# Substitutions in a minibinder against a bacterial AlkB family dioxygenase

A tryptophan, grouped with leucine and isoleucine side chains near an exposed β-strand, marked this site on a bacterial alpha-ketoglutarate-dependent dioxygenase of the AlkB family. All structures and binding effects here came from computation rather than measurement.

Target sequence: ARCESLANTPFNSVLENLYRDGQDSMGWHQDNEPELGRNPVIASLNLGDTRRFVLRNLHCKTQIEYELGHGALLIMAGELQHHWRHCVPKTAKPKGERINLTFRHILNY

Starting minibinder, 71 residues: MVEVSAFRRDGYLYVDVEIDGLIVFRLRVPVPEGEAARYVIIIEDSDRRLRVEIDMFPDGGVVVIIEEEEN

Backbone model:
């Protein structure tokens, strides 16, 4: 039998975040709340201006950066939320608006 | 509704993305277990170019980025 992660579970929630300009940001965090399950699959659709998305390892100083432009789909999966924090940093560069739609499955809803 | 299936099994990464019950993206790639891997896959036809980046970390984390690019 397949050892299923929560990857095959339909999304039942969407979180919308508006970034009006470069001063709006998302601080360092993990999507590791218990209601998301052990190894959640998080899908993030980015619309509007390009913003950096940064991963930082919890155990060492490794940092990985992505540029997420209009229409980019980011999928975080596996054990990522156990080992990495993520953020969308502030920037002084001129930025237009960005909307992020984050799709998650919430257990026991 | 967006649905995503992403898991590693028997040395492969399986990723499906469905929107409203329609599979819009399906990926099957070989990955040695316990090792880091990075793939960049370009899928192109006459009108469109999709770039798929896959980062697999030794700790078991996975990031997939799918975006459309201009030719």

The binder's sixth strand paired with the target, its G60, V62, V64 and I66 making backbone hydrogen bonds to target E79, A77, I75 and L73, respectively. Binder F57 and D59 met the tryptophan, W84. Each variant below was built on the best design so far, called the reference.

## 1. R8K

Binder R8, on strand 1, had no stable target contact. The binder with R8K was predicted to outbind the starting design and became the reference. K8 made no lasting contact either, but binder E3 gained a hydrogen bond to the backbone of target F11, and binder A6 met target V41. The smaller cation may have let strand 1 settle differently.

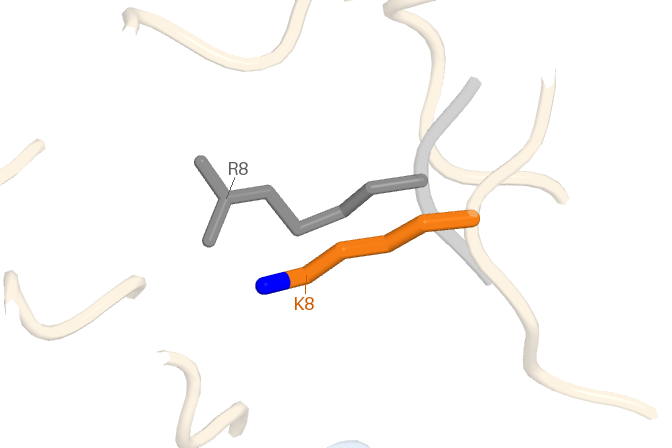
R8K, with the old side chain gray and the new one orange; target residues, blue in close-ups, were too distant to draw. The close-ups each come from a single predicted structure, whose polar contacts are dashed; the discussion ignores those that don't recur across predictions.

## 2. D59H/V63A/I66L

Binder loop residue D59 touched target H83 and hydrogen-bonded to W84. On strand 6, V63 lay against target Y66 and L80, and I66 paired with target L73. With these substitutions, predicted binding was far poorer. L66 kept the pairing, but H59 lost the W84 bond, A63 only grazed its neighbors, and the pose shifted. Either local loss could have contributed.

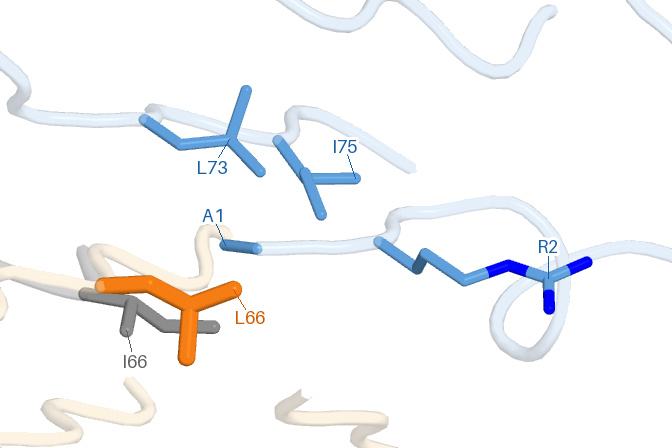
I66L beside target A1, R2, L73 and I75.

## 3. V15Y

Binder V15, on strand 2, only brushed target I75. When V15Y was modeled, the complex was strongly destabilized. Y15 found no stable partner, and strand 1 lost contacts with target F103, F11 and V41. The bulky ring may have disturbed the binder's own packing.

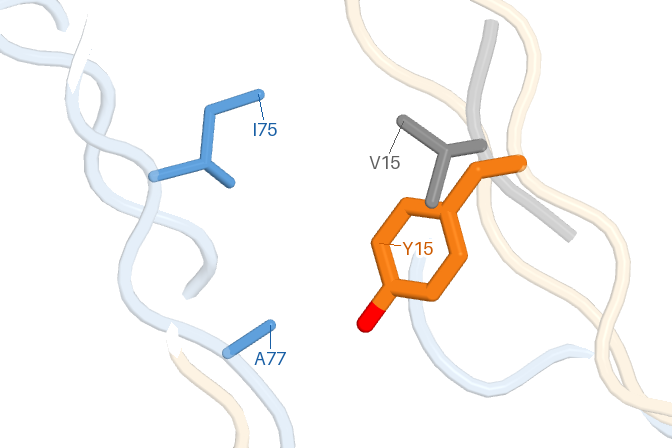
V15Y with target I75 and A77.

## 4. E3F/P30L/E53Q

Let's talk about E3F/P30L/E53Q. Binder E3 touched target P10 and F11, bonding to the latter's backbone; P30 on strand 3 had no lasting contact, and E53 on strand 5 grazed target Y66. The combination hurt predicted binding. F3 kept only the P10 contact, while L30 and Q53 behaved like their predecessors. No single substitution could be blamed.

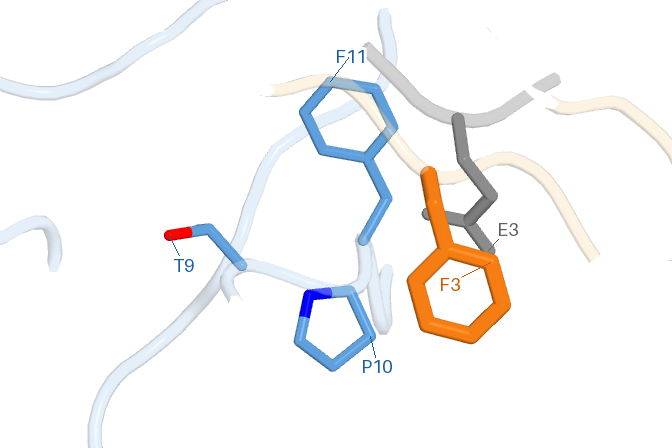
E3F with target T9, P10 and F11.

## 5. V4Y/V62H

Binder V4 nestled among target F11, V41, A43 and I75, while V62 paired with target A77. Predicted binding by this variant resembled that of the reference, which was retained. Y4 touched target V41, I75 and A77, and H62 kept the pairing, probably because that bond used the backbone.

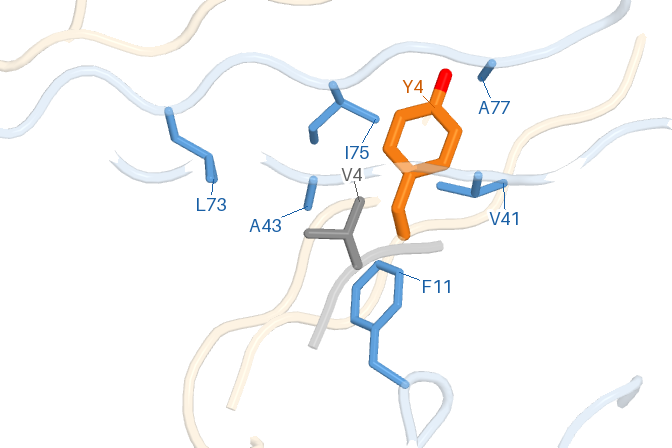
V4Y amid target F11, V41, A43, L73, I75 and A77.

## 6. P30A

Binder P30 had no steady partner on the target. The binder with P30A underperformed the reference in the prediction. A30 also stayed clear, but the pose shifted, and strand 1 traded contacts with target F11 and F103 for others with P10, L73 and I75. Removing proline's backbone constraint may have acted indirectly, in a way dependent on the surrounding sequence.

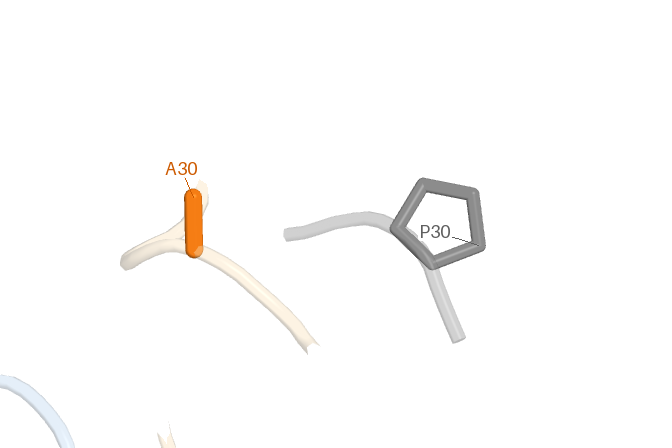
P30A, with the old binder laid onto the new pose and no target residue near enough to draw.

## 7. V64D

Binder V64, midway along strand 6, paired with target I75 and rested against it. With V64D, binding was expected to be far poorer. No reliable pose emerged. Aspartate favors strands less than valine does, and burying its charge against isoleucine was probably costly.

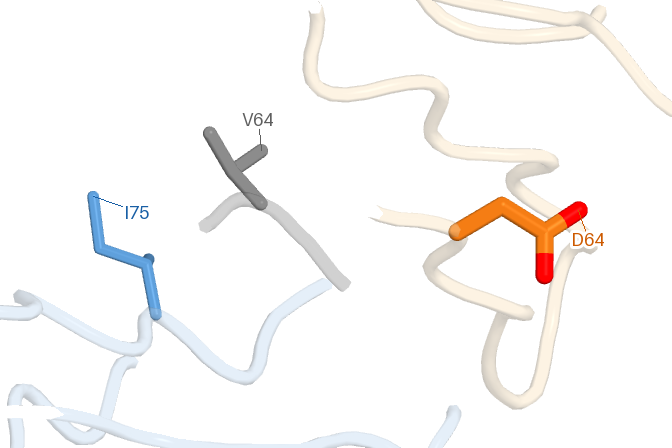
V64D laid onto the earlier design's pose, beside target I75.

## 8. D20E

Binder D20, on strand 2, made no persistent target contact. When D20E was modeled, the complex was stabilized, and this variant became the reference. E20 remained off the interface, while binder D59 gained a hydrogen bond to target N57 and binder V17 left target L73. How the longer acid produced this was unclear.

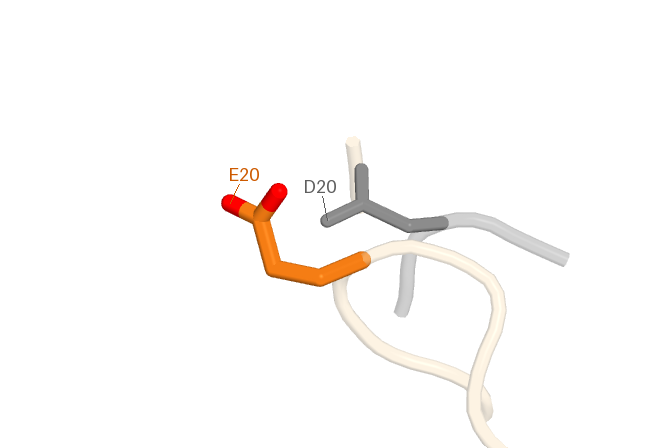
D20E, with no target residue close enough to show.

## 9. I23L

Next came I23L, at a binder loop position without steady target contact. It badly hurt predicted binding. L23 had no partner either, and the bond from binder D59 to target N57 disappeared. Earlier references had also lacked that bond, so the contacts did not fully explain the drop.

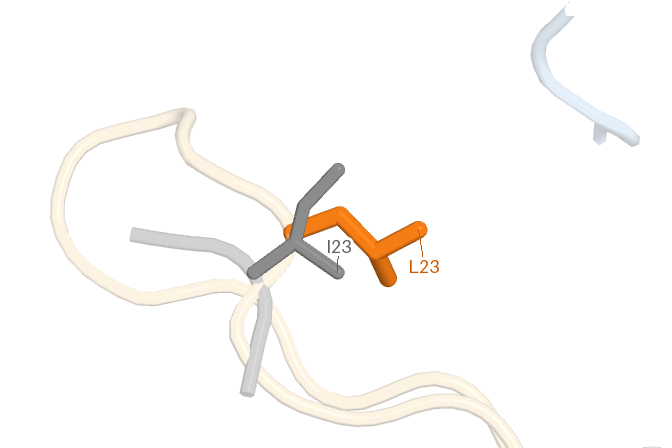
I23L, with no target residue within drawing range.

## 10. D59P/V63A/E67G

Binder D59 hydrogen-bonded to target N57, H83 and W84; V63 touched target Y66 and L80, and E67 leaned on target A72. Predicted binding by this variant trailed far behind that of the reference. P59 still touched H83 and W84 but bonded only to W84, through backbone. A63 lost L80, and G67 lost A72. Removing the carboxylate and thinning the packing were both plausible causes.

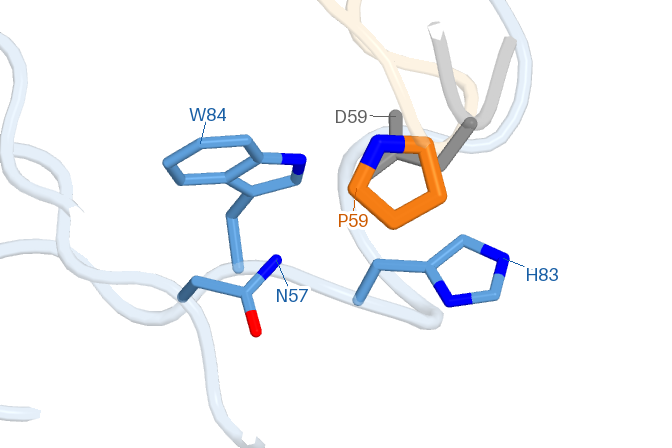
D59P with target N57, H83 and W84.

## 11. V24N/P30A

Neither binder V24, in a loop, nor P30 had a stable target contact. The binder with V24N/P30A was predicted to outbind the reference and replaced it. Both new residues stayed off the interface. Binder K8 gained a salt bridge to target E79, and V2 and V63 reached target L73 and L74, although strand 1 lost contacts with target F103, F11 and V41. Since P30A alone had hurt, context apparently mattered, whether from N24, the inherited E20 or both.

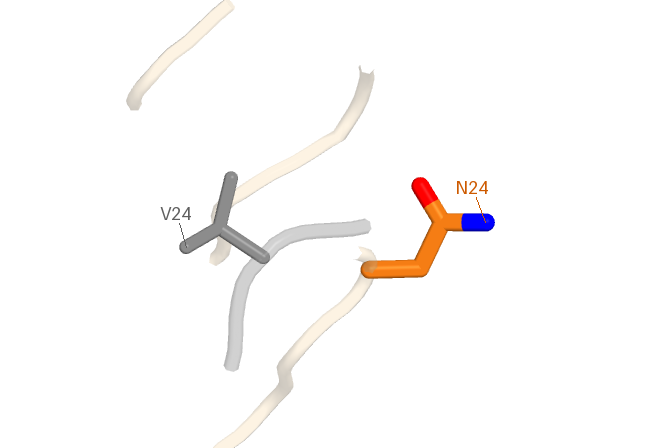
V24N, with the old binder laid onto the new pose and no target residue nearby.

## 12. F57A/D59H/E67D

Binder F57, on strand 5, sat among target L55, I64, L80 and W84, while D59 engaged target H83 and W84, and E67 touched target A72. With all three replaced, binding was likely to be far poorer. A57 reached only W84, H59 lost the W84 bond and lay against target N57 and C60, and D67 kept A72. Emptying the hydrophobic pocket was a plausible cause, though not an isolated one.

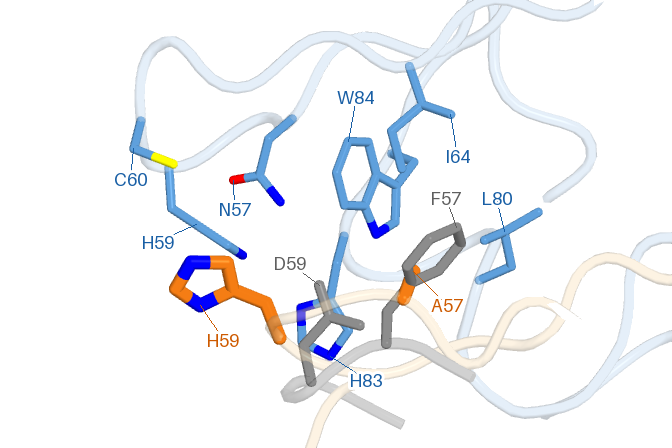
D59H and F57A near target N57, C60, I64, L80, H83 and W84.

## 13. E3F/I19F/P32R

In this reference, binder E3, I19 and P32, on strands 1, 2 and 3, all lacked steady target contacts. When the substitutions were modeled, the complex was stabilized, and all were carried forward. F3 lay against target T9 and P10, F19 grazed target L73, and R32 stayed clear. Binder D55 and V64 also regained packing against target Y66 and I75. Aromatic rings suit proline surfaces, and unlike in variant 4, E3 had no hydrogen bond to lose. Still, the credit belonged to the set.

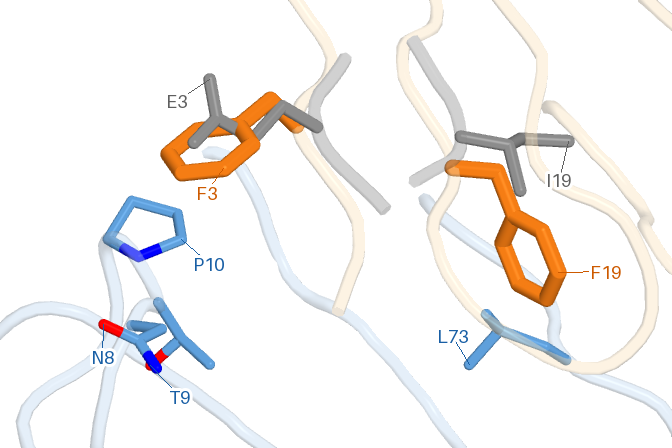
E3F and I19F with target N8, T9, P10 and L73.

## 14. F3W

Consider F3W, which enlarged the binder ring resting on target T9 and P10. It left predicted binding essentially unchanged, so F3 stayed. W3 kept those partners, touched target N8 and hydrogen-bonded to its backbone. Extra contact with this presumably exposed loop seemed to be worth little.

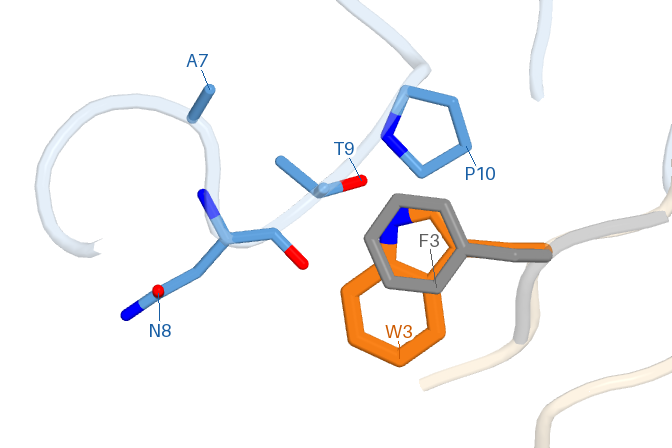
F3W alongside target A7, N8, T9 and P10.

## 15. F3V/K8E/V63F

Binder F3 touched target T9 and P10, K8 formed the salt bridge with target E79, and V63 met target Y66, L74 and L80. Computed binding by this variant fell far short of the reference's. The pose shifted: V3 moved to target E4, E8 bonded to the backbone of target G78, and F63 lost L80 while reaching target F53, L55 and M76. Charge repulsion at position 8, crowding at 63 or the lost ring at 3 could each have contributed.

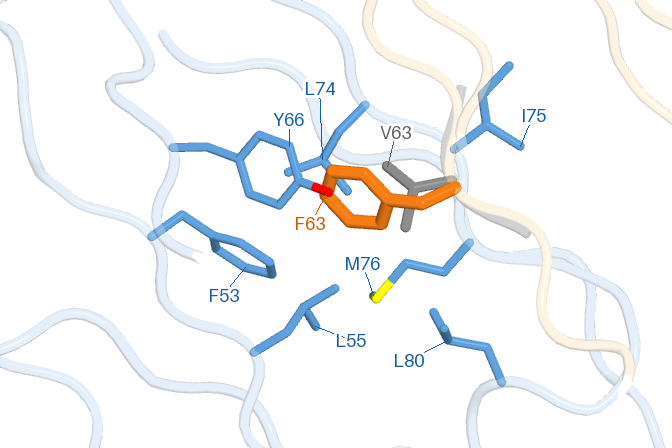
V63F among target F53, L55, Y66, L74, M76 and L80.

## 16. F19Y/F57V/V64D

Binder F19 brushed target L73, F57 filled the pocket beside target W84, and V64 paired with target I75. The binder with F19Y/F57V/V64D was predicted to underperform the reference by a wide margin. It could not be placed with confidence. V64D alone had done the same and probably sufficed here, leaving the other two effects unknown.

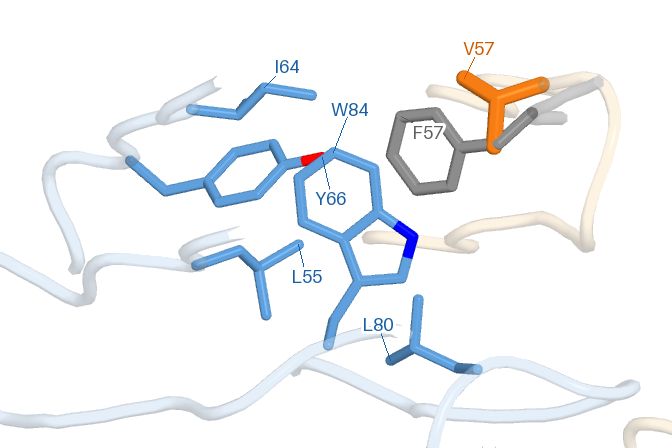
F57V laid onto the earlier design's pose, with target L55, I64, Y66, L80 and W84.

## The best design and what the target favored

Variant 13 was the overall best, carrying E3F/R8K/I19F/D20E/V24N/P30A/P32R. Its predicted binding was far better than that of the starting design, and its interface was modeled with confidence.

Final sequence: MVFVSAFKRDGYLYVDVEFEGLINFRLRVAVREGEAARYVIIIEDSDRRLRVEIDMFPDGGVVVIIEEEEN

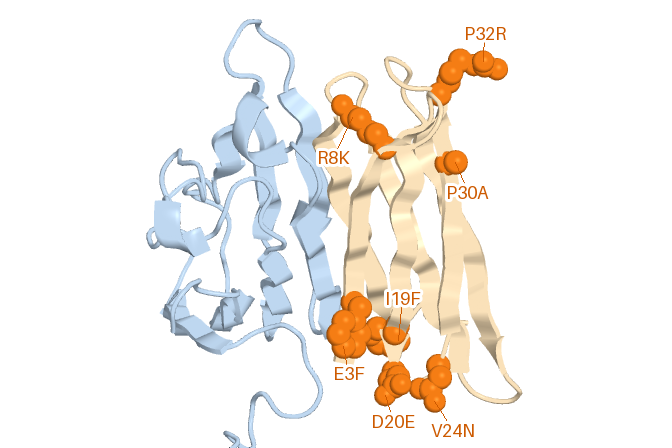
The final complex, with the target pale blue, the binder pale orange and side chains that differ from the start as orange spheres.

The predictions favored keeping the backbone pairing of binder positions 60, 62, 64 and 66 with target E79, A77, I75 and L73. Position 64 suited a hydrophobic strand former, and aspartate there was the clearest thing to avoid, whereas position 62 tolerated histidine alongside V4Y.

They also favored a large hydrophobic ring at binder 57, a hydrogen-bonding aspartate at 59 for target W84, and a medium-sized valine at 63. Variants that shrank 57, replaced 59 or resized 63 all fared far worse, though always with other substitutions present. On strand 1, the preferred arrangement put an aromatic at 3 against target T9 and P10, and lysine rather than an acid at 8, opposite target E79.

Finally, positions with little or no target contact mattered in the models: D20E helped, while V15Y and I23L were substitutions to avoid.